# Mutating an antibody Fv against a DUF2922 domain

A lysine at the end of a helix, just before a loop carrying an isoleucine and a phenylalanine, is the landmark of this site. The target is a DUF2922 domain-containing protein from Thermoanaerobacteraceae, possibly just one domain of it. All structures and binding outcomes here are computed predictions, not experimental measurements.

Target sequence: MAVQLQMNFKNKLGSNFRINVDNALETLTDDQVKTAMETIISKNIFDTSGGELVEAVSASLVSTTEKEFAVK

Starting Fv: VH: EVQLLESGGGLVQPGGSLRLSCAASGFTFINFEMNWVRQAPGKGLEWVSSINELNGKTYYADSVKGRFTISRDNSKNTLYLQMNSLRAEDTAVYYCAGEHLFDGPPVWGQGTTVTVSS VL: DIQMTQSPSSLSASVGDRVTITCRSSQRISKFLNWYQQKPGKAPKLLIFVSSKLASGVPSRFRGSGSETDFTLTISGLQPEDSATYYCQQNYRVAWTFGGGTKVEIK

Predicted complex (target, then binder):
């Protein structure tokens, strides 16, 4: 089952910007995610329509499951 | 086992070109920011270039801008450094190094030697 | 560029001594500071990352501390195999910068 890390930031104008990491480990700790988000901000590598990323807001591991219905 | 192995170093004349390779194994290469770091004989460590794993952006030290090009081929787990218009001051051992956003410590290769001399 | 000022540039100490190496950045870098050990002819070996986290397989006599601009590497109970050059490095910004190095010699 694929697990995606979704990291939400605010840019300089206050708009939300999300960065996703596919195939994230389910064993990620709060500290690892917090440090990664701080690094993304400090490196300033994302150029958004509302300016640079300035604040880490939230992060989640998200997985999707499918239930297949018999329709034939 | 996690490994980075550089190759492609050698002796080249000033103004020449060389292409360095760094083969990665034992980890998920596409999730790593990759870097080149060099060390001139008897000198300290100098960062040369990076390629970011999240957005593919490339970055260069001022001393190499316009002459060096970093690239990666994720299908071959390989990092490259194309070095053009080489100068004597580019003489160094070149290391590749990788960082994963979450995995903590960087991984280093053993280096490949580039000598630029007439 | 973030300048990394490392001191001393060299030191000589006896087995069993406690030695301290300092690293100062020209601007705040939070805790994004690594320490490396390098022996002649070898690649740098990571000792400490994120200012104070000990890398796998590194002896506990190595300790990192500090944040923002002032960082230290302490070796408690110096051993003969600790003869090497030590570097600090910031990875707060994309363009990594390294300290000038500290050569540690055993008397």
């Amino acid at each position: 089952m694929a697990v995606q890390l979704q990291m939400n930031f605010k840019n300089k104008l206050g708009s939300n910007f999300r960065i996703n990491v596919d195939n994230a480990l389910e064993t990620l700790t709060d500290d690892q995610v917090k440090t990664a988000m701080e690094t993304i901000i400090s490196k300033n590598i994302f150029d958004t329509s509302g300016g640079e990323l300035v604040e880490a807001v939230s992060a989640s591991l998200v997985s999707t499951t499918e239930k297949e219905f018999a329709v034939k | 086992e996690v490994q980075l192995l550089e190759s492609g170093g050698g002796l080249v004349q000033p103004g020449g070109s060389l292409r360095l390779s760094c083969a990665a194994s034992g980890f998920t290469f596409i999730n790593f920011e990759m870097n080149w770091v060099r060390q001139a004989p008897g000198k300290g460590l100098e960062w040369v270039s990076s390629i970011n794993e999240l957005n593919g952006k490339t970055y260069y030290a001022d001393s190499v801008k316009g002459r060096f090009t970093i690239s990666r081929d994720n299908s071959k787990n390989t990092l490259y450094l194309q070095m053009n218009s080489l100068r004597a001051e580019d003489t160094a051992v070149y290391y590749c190094a990788g960082e994963h956003l979450f995995d903590g410590p960087p991984v280093w290769g053993q280096g490949t030697t580039v000598t630029v001399s007439s | 560029d973030i300048q990394m000022t490392q001191s001393p540039s060299s030191l000589s100490a006896s087995v069993g001594d406690r030695v301290t190496i300092t690293c100062r950045s020209s601007q705040r870098i939070s805790k994004f500071l690594n320490w490396y050990q390098q022996k002649p002819g070898k690649a740098p070996k990571l000792l400490i990352f994120v200012s104070s986290k000990l890398a796998s397989g590194v002896p506990s006599r190595f300790r990192g501390s500090g944040s923002e601009t002032d960082f230290t590497l302490t070796i408690s109970g110096l051993q003969p195999e600790d003869s090497a050059t030590y570097y600090c490095q910031q990875n707060y910004r994309v363009a990594w910068t390294f300290g000038g190095g500290t050569k540690v010699e055993i008397k």

Numbering runs sequentially along each chain, not by an antibody scheme. HC and LC mark the binder's heavy and light chains, and residues without either label belong to the target. That lysine is Lys43, which starts out in a salt bridge with HC Glu33. Each variant is built on the baseline, meaning the best design so far, and compared with it.

## HC N55L with LC K31L, F32Y and Y92E

HC Asn55, in CDR-H2, hydrogen bonds to the Ile45 backbone and rests against Phe46. In CDR-L1, LC Phe32 packs against Thr35, which LC Lys31 only grazes. LC Tyr92, in CDR-L3, meets Ser42 through packing and a backbone hydrogen bond.

The calculation strongly disfavors this variant and finds no reliable pose. Leucine cannot make the asparagine's side-chain hydrogen bond, which is one plausible cost among several.

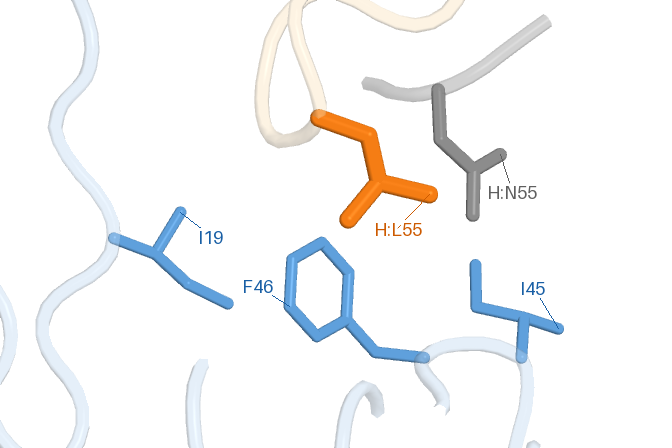
HC N55L near Ile19, Ile45 and Phe46, with the old side chain in gray, the new one in orange and target residues in blue. In every panel, a dashed line is a polar contact in that particular model; a bond that most other predictions lack is treated as absent in the text.

## HC N52D, L54P and Y59F

All three lie in CDR-H2. HC Leu54 sits against Ile40 and Phe46, while HC Asn52 and HC Tyr59 brush Ile45.

This is a much poorer predicted binder, with no trustworthy placement on the target. Proline shortens a hydrophobic contact and constrains the backbone, and aspartate brings charge near Ile45. Either could be responsible.

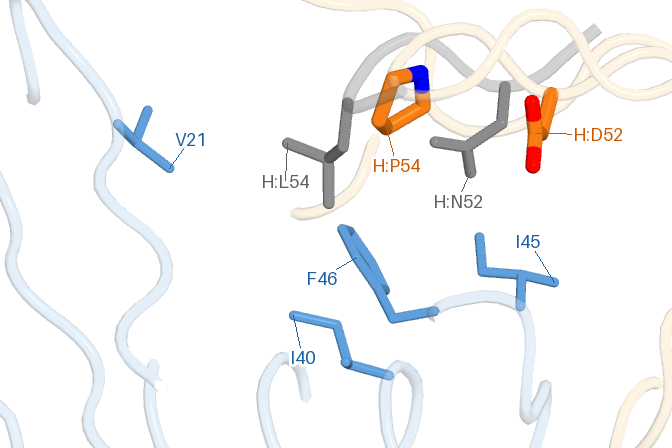
HC L54P and N52D alongside Val21, Ile40, Ile45 and Phe46.

## LC K53Y and Y92H

LC Lys53, in CDR-L2, has no consistent partner in the starting design. LC Tyr92 lies against Ser42 and hydrogen bonds to it through the backbone.

The pair is computed to be unfavorable, and its pose is uncertain. Histidine could keep a backbone bond in principle, so the cost may come from its smaller ring or from losing the lysine's charge.

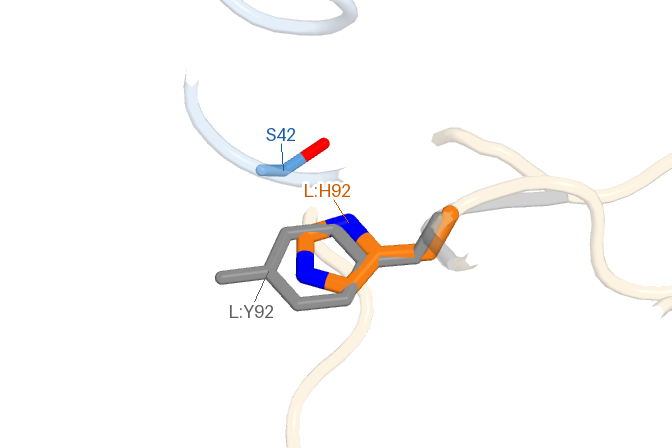
LC Y92H next to Ser42.

## HC L54I with LC K31L and F32L

HC Leu54 contacts Ile40 and Phe46. LC Phe32 leans on Thr35, with LC Lys31 at the fringe of that contact.

The result is a poorer predicted binder that cannot be placed with confidence. All the replacements are hydrophobic, so shape may matter: isoleucine branches closer to the backbone than leucine, and leucine lacks phenylalanine's flat face. The lost lysine could also contribute.

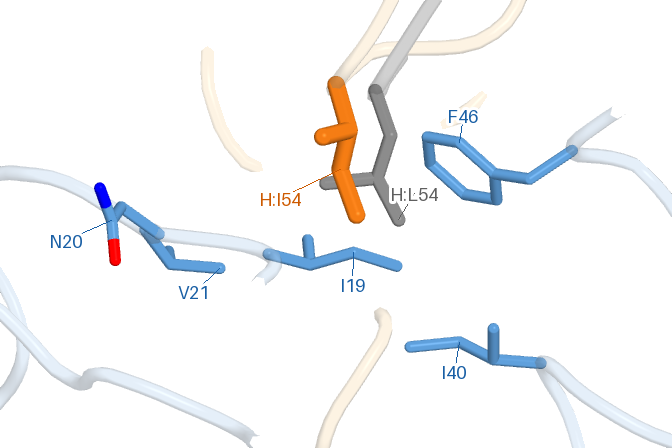
HC L54I with Ile19, Asn20, Val21, Ile40 and Phe46.

## HC L54T and K57S

Here HC Leu54, the partner of Ile40 and Phe46, changes together with HC Lys57, which lightly touches Ile45 and Asp47.

These mutations are computed to be highly unfavorable, and no dependable pose emerges. Threonine probably covers the nonpolar patch less well, and serine removes a positive charge near Asp47.

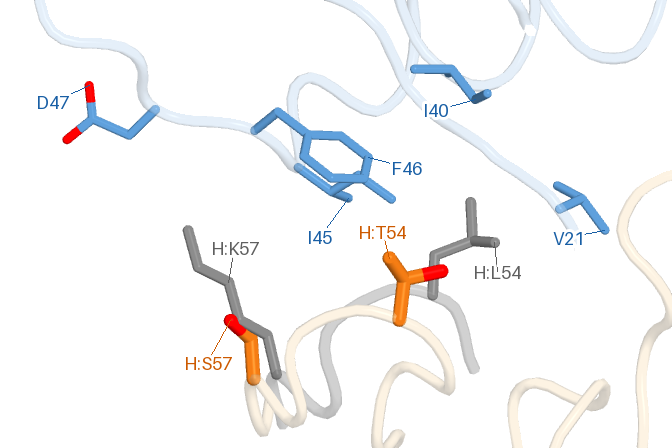
HC L54T and K57S near Val21, Ile40, Ile45, Phe46 and Asp47.

## HC N55I and F102W

HC Asn55 bonds to the Ile45 backbone and packs against Phe46. HC Phe102, in CDR-H3, occupies a hydrophobic pocket lined by Leu5, Val21, Leu28 and Ala36.

The variant is heavily disfavored by the calculation, leaving its binding mode unresolved. Tryptophan may be too large for the pocket, but isoleucine also gives up the loop hydrogen bond, so bulk alone cannot be blamed.

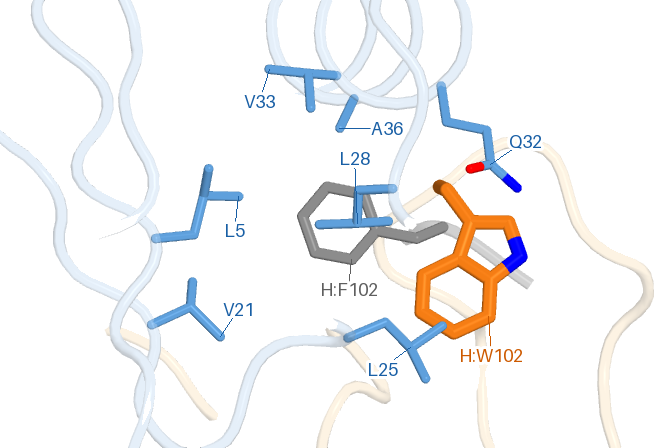
HC F102W among Leu5, Val21, Leu25, Leu28, Gln32, Val33 and Ala36.

## HC L54F, N55I and L101F with LC Y92L

HC Leu54 and HC Asn55 share Phe46, and also engage Ile40 and the Ile45 backbone, respectively. HC Leu101 covers Ala36 and Ile40, and LC Tyr92 contacts Ser42.

Predicted binding is far poorer, without a credible pose. Two new rings may crowd Ile40, and position 55 again loses its polar side chain.

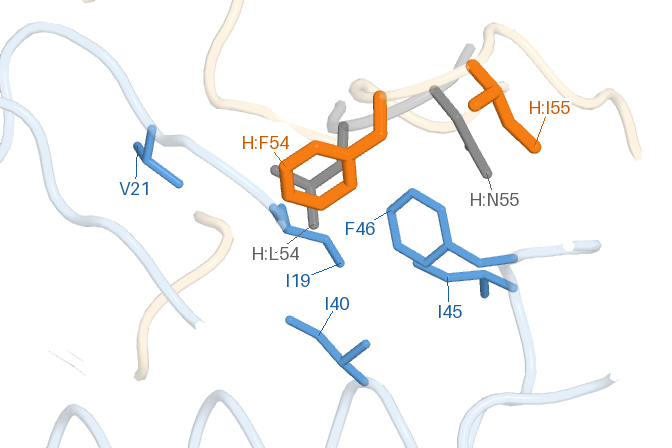
HC L54F and N55I beside Ile19, Val21, Ile40, Ile45 and Phe46.

## HC E53P

HC Glu53 makes no lasting target contact, though it directly precedes HC Leu54 and HC Asn55.

This single mutation is computed to be strongly unfavorable, with no well-defined pose. Lost contacts cannot explain that. In this sequence background, proline may bend CDR-H2 in a way that displaces its neighbors.

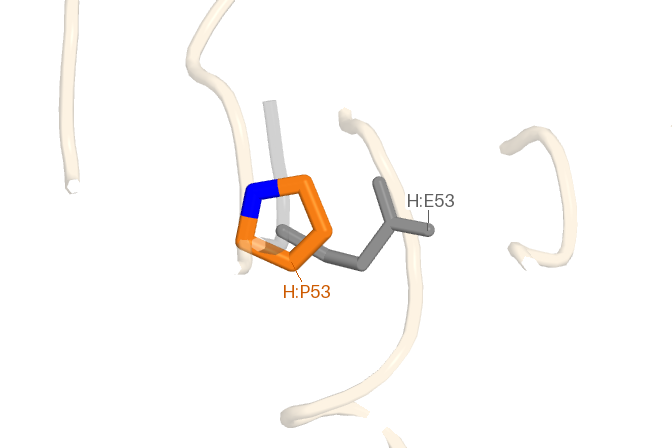
HC E53P, with no target residue close enough to draw.

## HC N52Q and G104Q

HC Asn52 only just reaches Ile45, and HC Gly104 in CDR-H3 has no regular partner.

The calculation favors this variant, and both mutations enter the baseline. HC Gln52 now packs against Ile45, as does HC Leu54, while HC Gln104 makes no steady contact. Better coverage of Ile45 is a plausible reason, although replacing a flexible glycine could also steady CDR-H3.

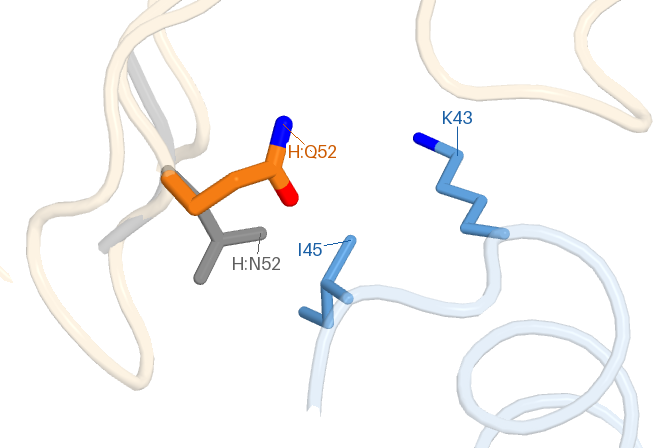
HC N52Q with Lys43 and Ile45.

## HC Y59D with LC F32Y and R93T

In the new baseline, HC Tyr59 packs against Ile45 and LC Phe32 against Glu38. LC Arg93 donates a hydrogen bond to the Ser42 backbone.

This combination is a poorer predicted binder. LC Tyr32 packs against Thr35 and hydrogen bonds to Glu38, but HC Asp59 leaves the target and LC Thr93 merely skims Lys43. HC Lys57 trades its bond to the Ile45 backbone for packing, and LC Lys53 loses a salt bridge it had formed with Asp31. Those losses apparently outweigh the gains.

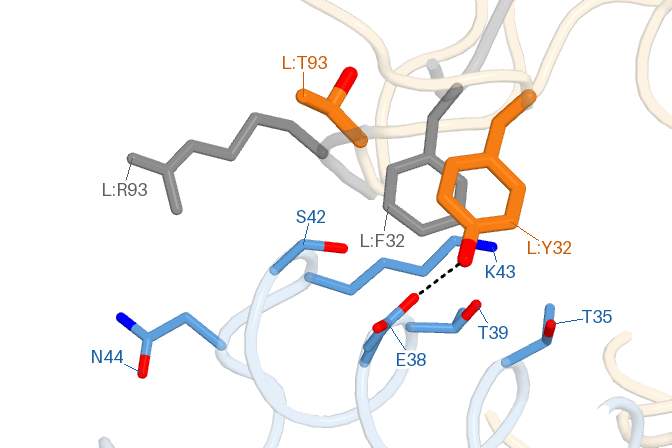
LC F32Y and R93T near Thr35, Glu38, Thr39, Ser42, Lys43 and Asn44.

## LC F32Y, N91Q, R93H and V94P

LC Phe32 rests on Glu38. In CDR-L3, LC Arg93 bonds to the Ser42 backbone, LC Val94 packs against Lys43, and LC Asn91 grazes that same lysine.

The set is sharply disfavored by the calculation and has no convincing pose. Rewriting so much of CDR-L3, including a proline, may spoil its fit around the helix end.

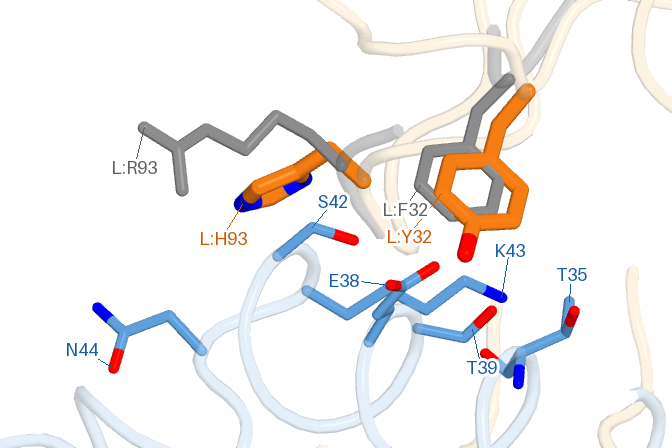
LC F32Y and R93H, laid onto the earlier design's pose, with Thr35, Glu38, Thr39, Ser42, Lys43 and Asn44.

## HC E53P and D103T with LC K31R

Neither HC Glu53 nor LC Lys31 holds a steady contact in this baseline. HC Asp103 sits close to Asp31, negative charge beside negative charge.

Together these are computed to be favorable, and all are carried forward. HC Thr103 lightly touches Gln32, HC Pro53 brushes Ile45, and LC Arg31 has no settled partner. The gain comes even though HC Leu54 slips off Ile40 and Ile45, and HC Glu99 loses a salt bridge to Lys43.

Relief of charge repulsion is the most natural explanation, though it is not isolated. E53P alone was strongly disfavored in the starting design, so its effect either depends on context or is outweighed here.

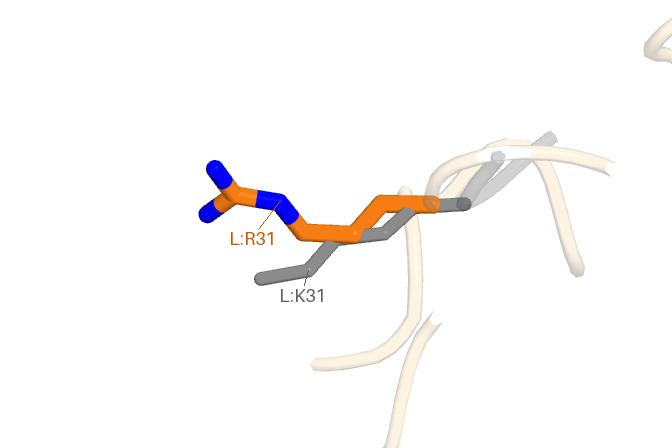
LC K31R, with no target residue near enough to show.

## HC P105E

HC Pro105 lies in CDR-H3 and does not consistently touch the target.

The variant is a better predicted binder and becomes the baseline. HC Glu105 makes no steady contact either, but HC Glu99 regains its salt bridge to Lys43, and HC Phe102 shifts from Met7 to Gln32. The benefit seems indirect, perhaps because the loop settles differently without the proline.

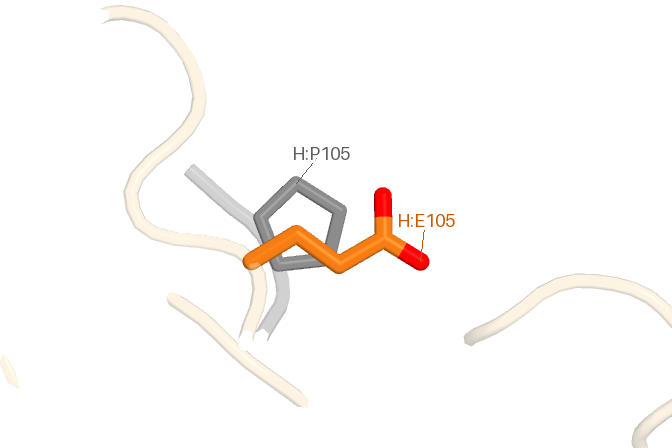
HC P105E, with no target residue within drawing range.

## HC I30D, E33Q, Q52A and P106I

In CDR-H1, HC Glu33 forms a salt bridge with Lys43. HC Gln52 packs against Ile45, while HC Ile30 and HC Pro106 have no stable target contacts.

The calculation favors the group, so all four are kept. HC Gln33 hydrogen bonds to Lys43, which also gains a backbone hydrogen bond from LC Asn91. HC Ala52 still packs against Ile45, now joined by HC Pro53 as HC Tyr59 withdraws. HC Leu101 extends to Thr39, and positions 30 and 106 remain out of contact.

With HC Glu99 available to balance Lys43, a neutral partner may suffice at 33. Alanine's fit also suggests that Ile45 does not require a long side chain at 52.

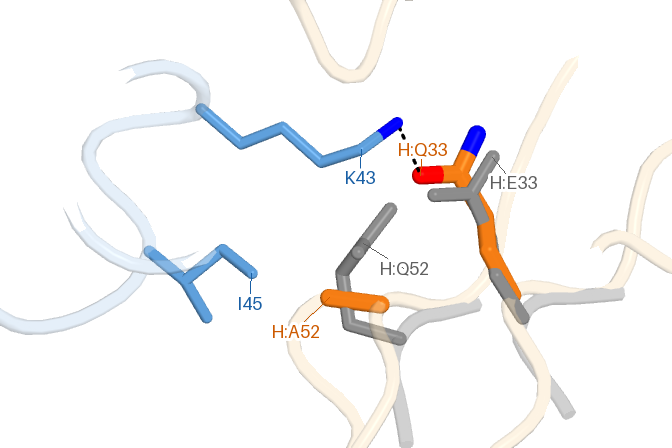
HC Q52A and E33Q beside Lys43 and Ile45.

## HC L101F and F102L

This swaps two neighbors. HC Leu101 covers Ala36, Thr39 and Ile40, and HC Phe102 contacts Leu5, Leu28, Gln32 and Ala36.

The swap gives a much poorer predicted binder and is dropped. HC Phe101 meets Val21 and Ile40, while HC Leu102 retains only Leu5. HC Pro53, Leu54 and Asn55 lose their packing on Ile45, Ile40 and Phe46, respectively. A new salt bridge from HC Lys57 to Asp47 and LC Phe32 packing on Glu38 and Thr39 do not compensate. Leucine likely underfills the pocket while the relocated ring disturbs CDR-H2.

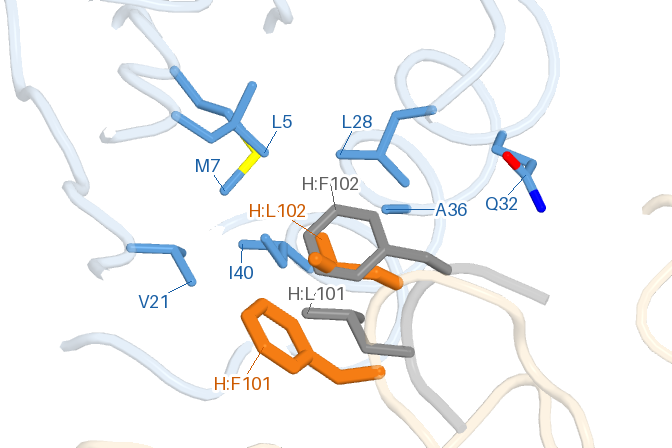
HC F102L and L101F among Leu5, Met7, Val21, Leu28, Gln32, Ala36 and Ile40.

## The overall best design

The best design carries HC I30D, E33Q, N52A, E53P, D103T, G104Q, P105E and P106I, plus LC K31R. It is a far better predicted binder than the start, with a confidently modelled interface.

Final Fv: VH: EVQLLESGGGLVQPGGSLRLSCAASGFTFDNFQMNWVRQAPGKGLEWVSSIAPLNGKTYYADSVKGRFTISRDNSKNTLYLQMNSLRAEDTAVYYCAGEHLFTQEIVWGQGTTVTVSS VL: DIQMTQSPSSLSASVGDRVTITCRSSQRISRFLNWYQQKPGKAPKLLIFVSSKLASGVPSRFRGSGSETDFTLTISGLQPEDSATYYCQQNYRVAWTFGGGTKVEIK

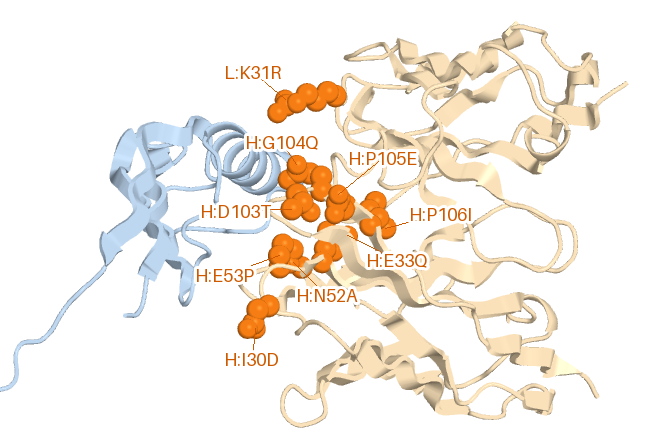
The final complex, with the target in pale blue, the binder in pale orange and side chains that differ from the start as orange spheres.

## What this target wants from a binder

The predictions favor phenylalanine at HC 102, in the pocket around Leu5, Leu28 and Ala36, with leucines at HC 101 and HC 54 covering Ile40. They favor asparagine at HC 55 to bond with the Ile45 backbone, and accept compact HC Ala52 and HC Pro53 against its side chain.

Lys43 is best served in these models by the charge of HC Glu99, hydrogen bonds from HC Gln33 and CDR-L3, and packing from LC Val94. LC Tyr92 and LC Arg93 hold Ser42, and LC Phe32 and HC Gln104 rest on Thr35. The helix's acidic residues suit positive partners: in the final model, LC Arg31 pairs with Glu38 and LC Lys53 with Asp31.

The calculations argue against an acid near Asp31, a hydrophobic residue at HC 55, resizing HC 101 or 102, and replacing HC Leu54 or the contacting residues of CDR-L3. Most of that evidence comes from combined mutations, so it is firmer for regions than for single positions.